Designing a nanobody against a HigA family antidote protein

The target is a bacterial addiction module antidote protein of the HigA family.

Target sequence: MSVIQPTHPGEILREEFLKPMGITPYRLAKDIGVPANRITAIIKEQRRISAETALLLSRYFGVSDSLWSNLQAHYNLEVAKDALGEKLKTIPTCQHQPPISHLTD

Starting nanobody, numbered sequentially along the chain: EVQLVESGGGVVQPGGSLRLSCAASGFTVSSAFMSWVRQAPGKGPEWVSWIFFGKGYTFYADSVKGRFTISRDNSKNTLYLQMNSLRPEDTALYYCARDENFSFYGPPDYSSQGTLVTVSS

Predicted complex (target, then binder):
């Protein structure tokens, strides 16, 4: 089965921001005050973007505070959907109703 | 001033195809986060597809993956949605939007008026 891999937020950082702007991972790390290996792990798609790092990136690139967090959440959800597969369909929807006889009595 | 004008809607049979267009003015589509949104009768808006600036990475709702393709033509400053294998549940008002927040839950900062797509036999 051919499965389209979810887009990791590190791919977006590398391909849509760093490469087009000519910014190295090491320059980015220096400018936002984080260890260089954090940035390199993210762009190698080996590390998630934490909320703290997401805010630093958003400030640095002048984008919405929620951009990187939303990209990470989307990736996490897609990975989870792929891993659960058909098991997700076996989870029943909660059937919750208040007791009607309590309200009428 | 920012304007988005969509076209290409209509009536099509199930299994058919349509291509929606969205011409932009007042900004460059390749430098913005662009999306297609649809709203079915009696329902809230549903984000359908999204394209990043730069190289144009694309994202799709599960309901349309493999059937719809978002794209753009930078020389015409125009966004497209190619819709294949259409189903009755794809019936909705479709509009394009600029979404600077990349938020699946927030409104876009600009959107078009919308074009109706009806899928019925």
């Amino acid at each position: 089965m051919s499965v389209i891999q979810p887009t990791h937020p590190g791919e977006i950082l590398r391909e849509e921001f760093l490469k087009p702007m000519g910014i190295t991972p090491y320059r980015l790390a220096k400018d936002i005050g984080v260890p260089a290996n954090r940035i390199t792990a993210i762009i190698k798609e080996q590390r998630r973007i934490s909320a703290e790092t997401a805010l630093l990136l958003s400030r640095y690139f002048g984008v919405s505070d929620s951009l990187w967090s939303n990209l990470q959440a989307h990736y996490n959800l897609e990975v989870a959907k792929d891993a659960l597969g058909e098991k997700l369909k076996t989870i029943p929807t909660c059937q919750h109703q208040p007791p009607i006889s309590h309200l009428t009595d | 001033e920012v304007q988005l004008v969509e076209s290409g809607g209509g009536v099509v049979q199930p299994g058919g195809s349509l291509r929606l267009s969205c011409a932009a003015s007042g900004f460059t589509v390749s430098s913005a986060f662009m999306s297609w949104v649809r709203q079915a009768p009696g329902k809230g808006p549903e984000w359908v597809s999204w394209i990043f600036f730069g190289k144009g990475y694309t994202f799709y709702a599960d309901s349309v993956k493999g059937r719809f393709t978002i794209s753009r033509d930078n020389s015409k400053n125009t966004l497209y949605l190619q819709m294949n294998s259409l189903r009755p549940e794809d019936t909705a008002l479709y509009y394009c939007a600029r979404d600077e927040n990349f938020s699946f839950y927030g409104p876009p900062d600009y959107s078009s008026q919308g074009t109706l797509v009806t899928v019925s036999s």

All structures and outcomes here are computed rather than measured, so real binding may differ.

Round 1. What do F102S and F104I do to the starting nanobody?

Prediction: The pair is predicted to diminish binding. Originally, F102 rests against target L67 and has a backbone hydrogen bond with target N70, while F104 meets target H74. The variant cannot be placed reliably, perhaps because the smaller side chains cover less surface. The starting nanobody remains the working design.

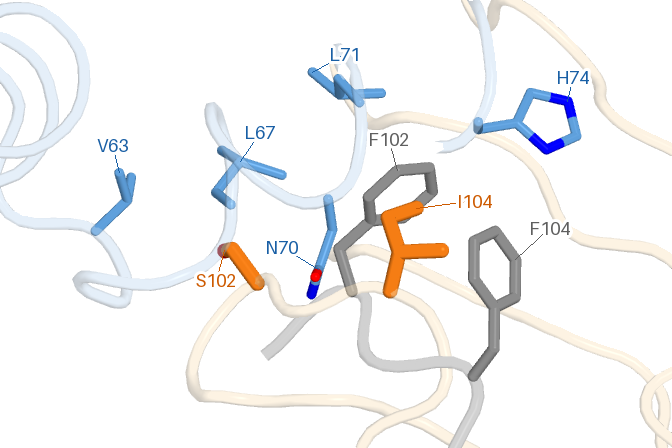
F102S and F104I laid onto the earlier pose near target V63, L67, N70, L71 and H74, with old side chains gray, new ones orange and target residues blue. Here and below, any dashes link polar atoms that lie close in one sampled model; the description keeps to bonds found in a majority of the models.

Round 2. What if the same positions take F102Y and F104M?

Prediction: Together they are predicted to boost binding. Y102 loses the bond to target N70 but touches V63 as well as L67, and M104 leaves target H74 for L67, N70 and L71. Binder N101 also gains a backbone-to-backbone hydrogen bond with target S64. Flexible methionine may fit this largely nonpolar patch better, though neither mutation is isolated here. Both are kept.

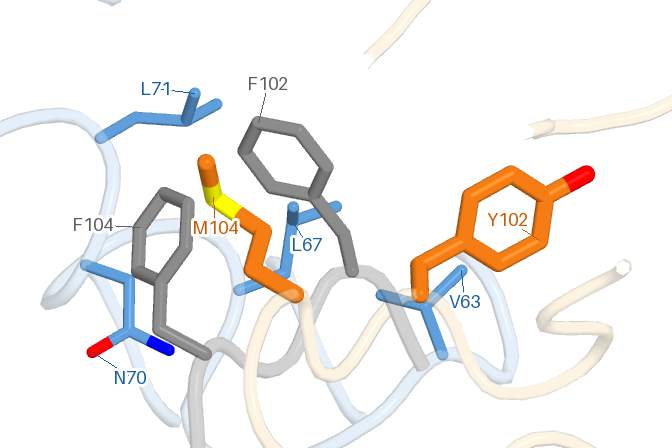
F102Y and F104M near target V63, L67, N70 and L71, with the old binder laid onto the new pose.

Round 3. How does G54A affect the working design?

Prediction: A boost in binding is predicted. Glycine only grazes target E16, whereas alanine sits against E16 and P20 and makes a backbone hydrogen bond to E16. Binder F53 gains a similar bond, and binder F52 and Y102 reach target F17. The methyl group probably fills a gap and steadies the loop. G54A is carried forward.

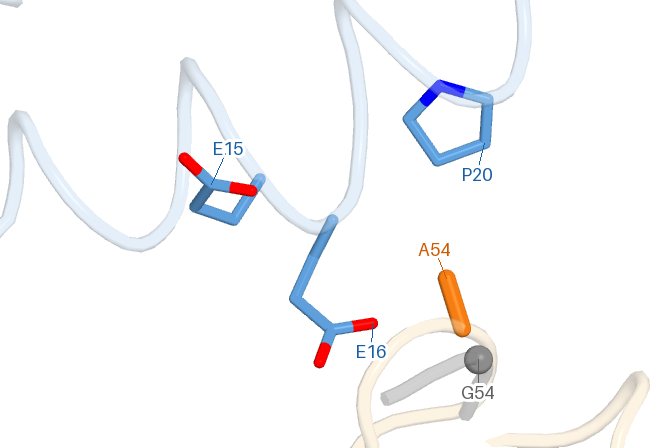
G54A beside target E15, E16 and P20.

Round 4. What follows from S30R, A54G, K55R and Y102F?

Prediction: This set is predicted to diminish binding and is dropped. Position 30 has no lasting target contact either way. R55 keeps the salt bridge to target E15 but nears the positive K19, and F102 loses target F17. G54 gives up target P20 and, along with binder F53, its bond to target E16. Reversing the previous gain likely explains part of the decline.

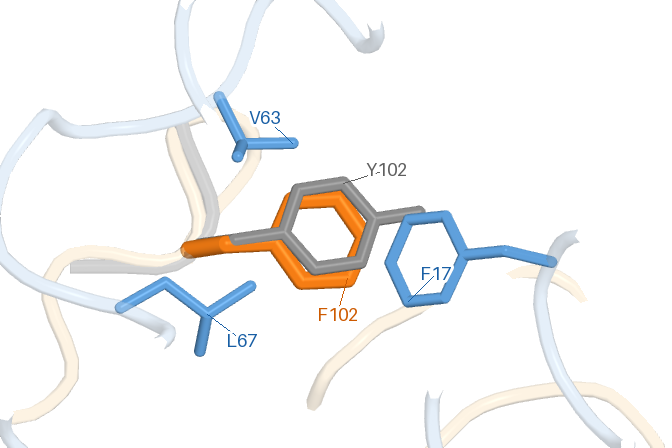
Y102F beside target F17, V63 and L67.

Round 5. How do F52G, Y57N, F59Y and Y102L fare?

Prediction: They are predicted to diminish binding sharply, and none is kept. In the working design, these aromatic residues together cover target T7, E11, I12, E15, E16, F17, V63, L67, L71 and H74, with Y57 hydrogen bonding to E11. The variant has no dependable placement. Lost ring surface is a plausible cause, but no single mutation can be blamed.

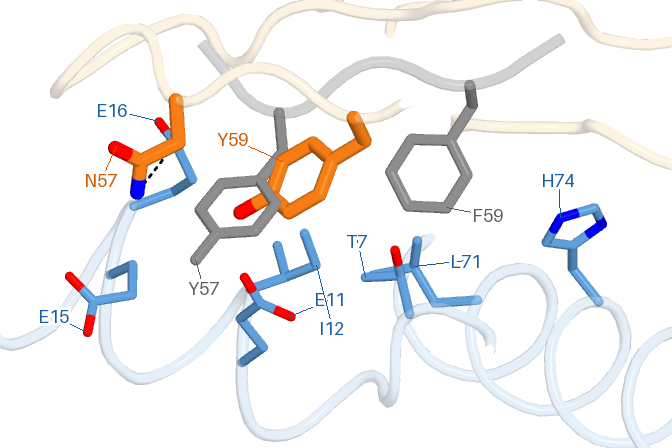
Y57N and F59Y among target T7, E11, I12, E15, E16, L71 and H74.

Round 6. What about F53K, A54F, Y102F and M104F?

Prediction: Predicted binding is greatly diminished. K53 retains only its backbone bond to target E16, while F54 preserves alanine's contacts. Binder positions 52, 53 and 102 all lose target F17, F104 trades target L67 for N70, and binder Y57 loses its bond to target E16. Poorer coverage of the nonpolar patch may be responsible. The working design stands.

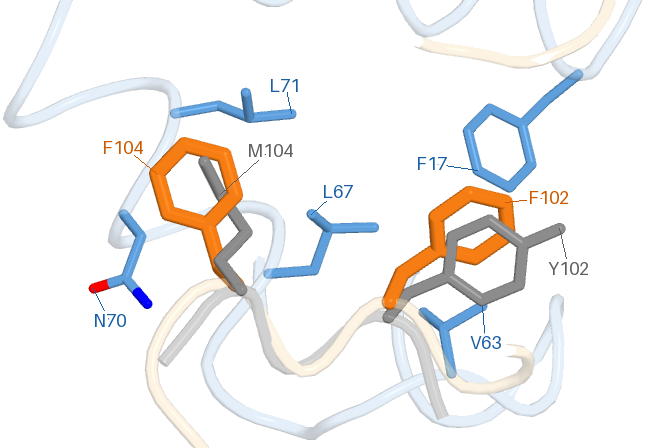
Y102F and M104F near target F17, V63, L67, N70 and L71.

Round 7. What is the effect of S31T?

Prediction: Binding is predicted to stay about level. Neither serine nor threonine steadily touches the target here, and binder F52 loses target F17 at no evident cost. The mutation is not adopted in this round.

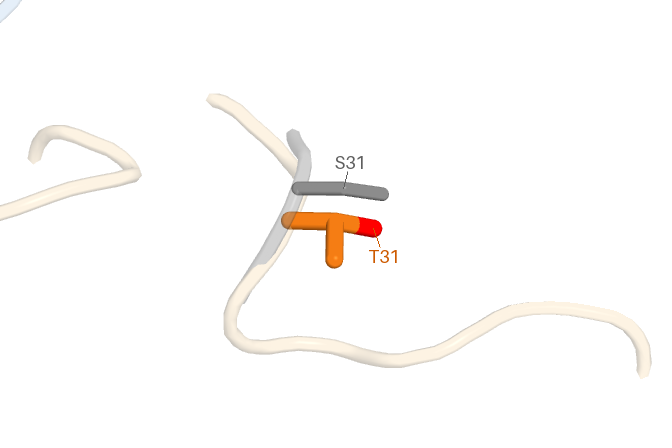
S31T, with no target residue close enough to draw.

Round 8. What happens with A54R and K55R?

Prediction: The arginines are predicted to diminish binding and are set aside. They preserve the contacts with target E15, E16 and P20, but R55 approaches target K19. Binder F53 and Y57 lose their backbone bonds to target E16, and binder F52 loses target F17. Adjacent bulky, positive side chains may unsettle the loop even beside acidic partners.

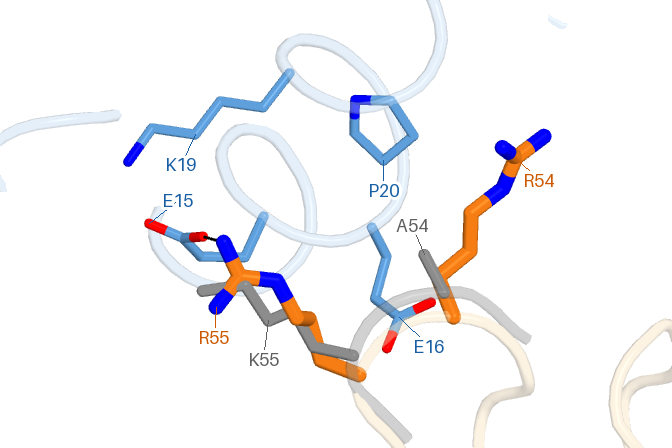
A54R and K55R near target E15, E16, K19 and P20.

Round 9. And K55R alone?

Prediction: Predicted binding is essentially unchanged, so lysine stays. Arginine reproduces its salt bridge to target E15 and backbone bond to E16. This suggests that the previous loss comes from A54R or from the pairing.

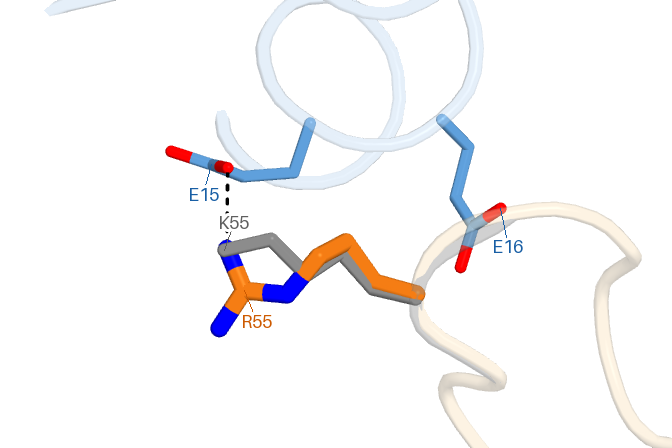
K55R beside target E15 and E16.

Round 10. Where do A54G, Y102F, M104F and Y105G lead?

Prediction: The combination is predicted to diminish binding substantially. G54 loses target P20 and the E16 bond, which binder F53 also loses. F102 retains only target L67, F104 exchanges target L67 and L71 for N70, and G105 loses tyrosine's contact with N70. The interface appears to thin in both loops, and the set is discarded.

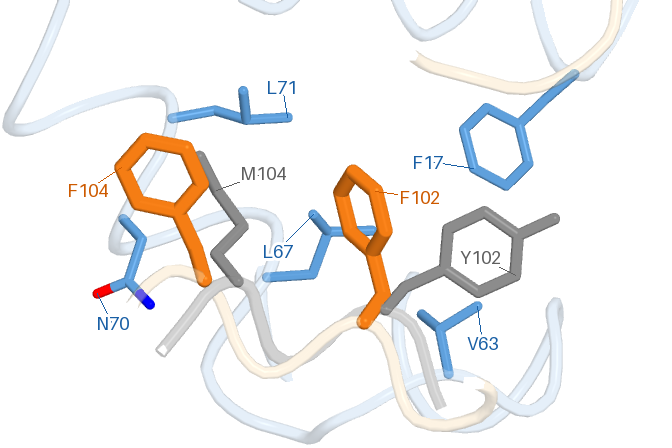
Y102F and M104F with target F17, V63, L67, N70 and L71.

Round 11. What comes of S31T, F53K, A54F and S103K?

Prediction: These mutations are predicted to boost binding, and all four enter the working design. T31 has no steady target contact, K53 keeps only the backbone bond to target E16, and F54 meets target E16 and P20 as alanine does. K103 swaps a backbone bond to target N70 for contact with S64, while binder M104 picks up N70. Binder F52, K55 and Y57 each give up some contact, so the contacts do not readily explain the gain. F53K and A54F also appear in round 6, a reminder that a set's outcome need not describe each member.

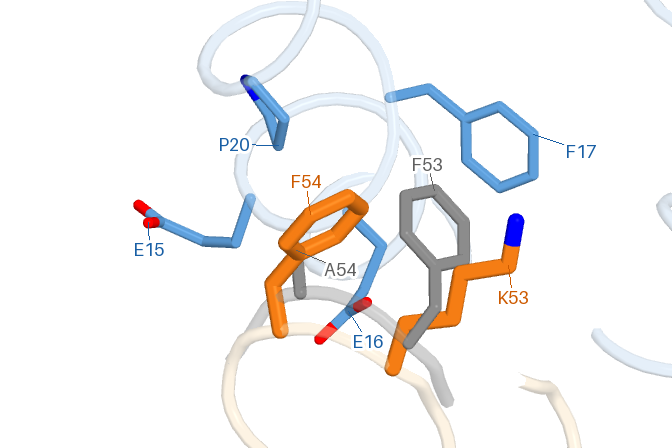
F53K and A54F near target E15, E16, F17 and P20.

Round 12. How does Y102W compare?

Prediction: Tryptophan is predicted to diminish binding, so tyrosine stays. Both touch target F17, V63 and L67, and binder K55 even regains close contact with target E15. The contacts leave the loss unexplained, though the larger ring may fit less well.

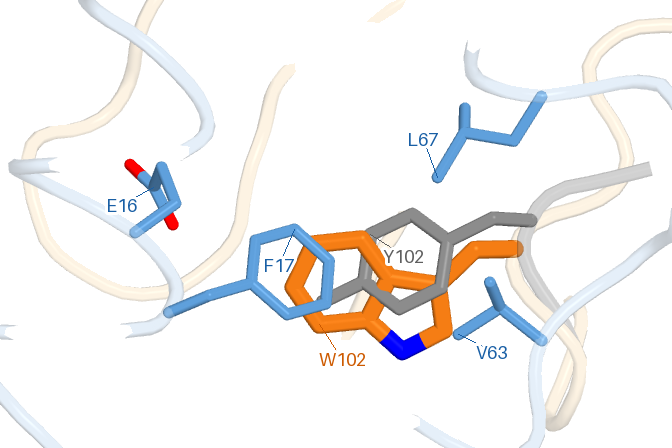
Y102W beside target E16, F17, V63 and L67.

Round 13. What does Y102F do by itself?

Prediction: Removing the hydroxyl is predicted to diminish binding greatly. The ring still meets target F17, V63 and L67, but binder K55 loses its salt bridge to target E15, and binder N101 its bond to target S64. The hydroxyl has no identified hydrogen bond to the target, so it may help position the binder indirectly. Y102F may therefore contribute to the losses in rounds 4, 6 and 10. Y102 is retained.

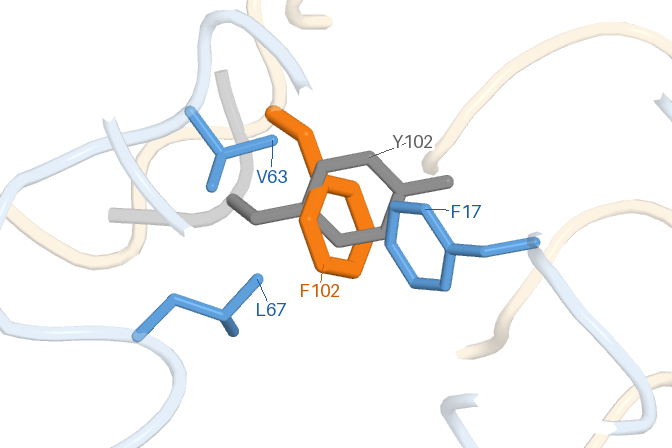
Y102F against target F17, V63 and L67.

Round 14. What results from K55N and G56L?

Prediction: Diminished binding is predicted, and neither is kept. N55 hydrogen bonds to target E16 and the backbone of E15, but cannot form lysine's salt bridge. L56, like glycine, only brushes target E16, and binder M104 loses target N70. Neutral hydrogen bonds may be a poor substitute for the charge pair, although leucine could also strain the loop.

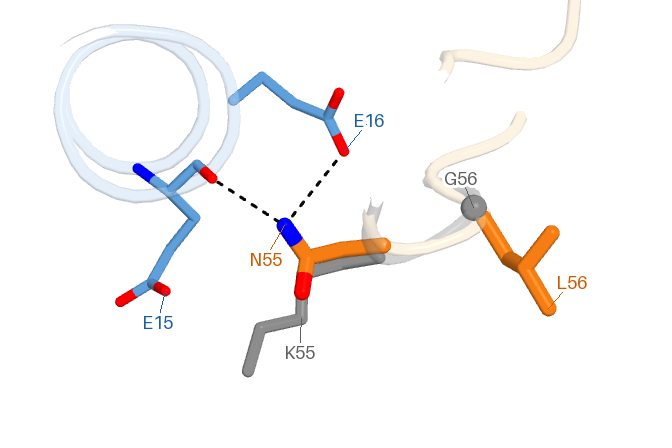
K55N and G56L beside target E15 and E16.

Round 15. How does the design respond to F52I?

Prediction: This mutation is predicted to diminish binding severely. F52 lies against target I12, E16 and L71, and with isoleucine no reliable bound arrangement emerges. A shorter, branched side chain probably cannot span these residues as the flat ring does. F52 stays.

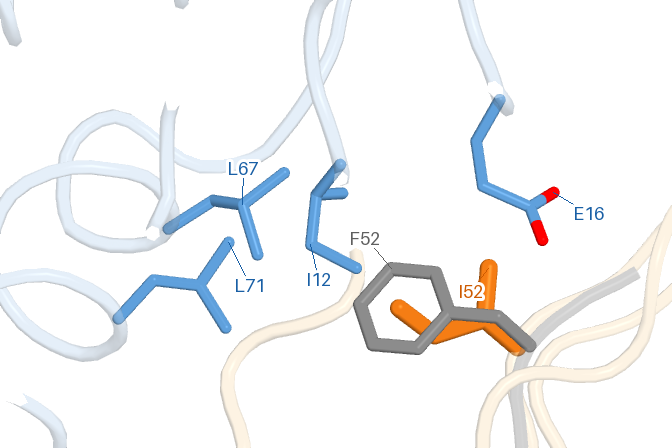
F52I among target I12, E16, L67 and L71.

Round 16. What is the outcome of K103Y?

Prediction: Binding is predicted to hold roughly steady. Tyrosine touches target S64 just as lysine does, suggesting that this contact needs no charge. K103 remains.

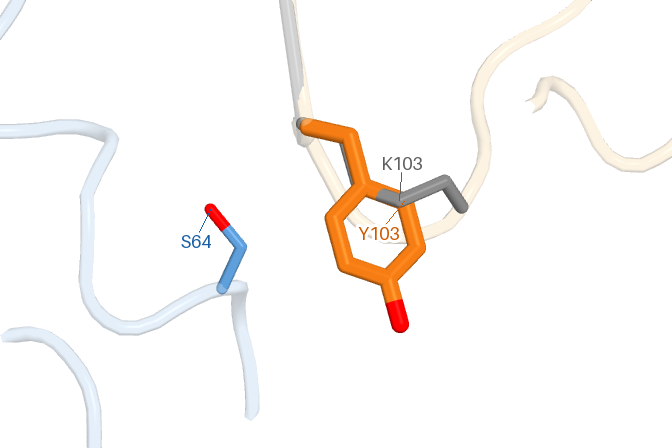
K103Y beside target S64.

The best design overall is the working design from round 11, which carries S31T, F53K, G54F, F102Y, S103K and F104M. It is predicted to bind far better than the start, through a confidently modelled interface.

Final sequence: EVQLVESGGGVVQPGGSLRLSCAASGFTVSTAFMSWVRQAPGKGPEWVSWIFKFKGYTFYADSVKGRFTISRDNSKNTLYLQMNSLRPEDTALYYCARDENYKMYGPPDYSSQGTLVTVSS

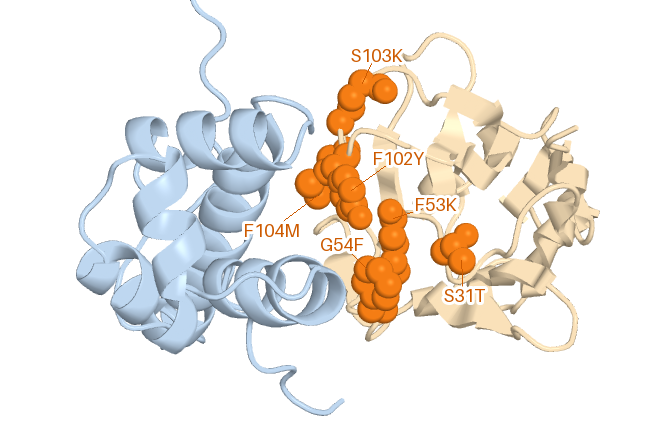
The final complex, with the target pale blue, the binder pale orange and side chains that differ from the start as orange spheres.

The predictions favor a binder that lays aromatic rings across the target's helices. The clearest preferences are phenylalanine at binder position 52, against target I12, E16 and L71, and tyrosine at 102, against target F17, V63 and L67. Binder Y57, F59 and M104 extend this surface, although their support comes only from combined mutations.

Around target E15, E16 and P20, the favored designs have backbone hydrogen bonds to E16, a nonpolar side chain at binder position 54, and lysine or arginine at 55. Binder D62 and K65, never varied, add salt bridges to target K81 and E78, respectively. Binder positions 31 and 103 appear tolerant of the substitutions tried. The predictions argue against removing the ring at 52, replacing Y102 even with another aromatic, leaving glycine at 54, pairing arginines at 54 and 55, or combining K55N with G56L.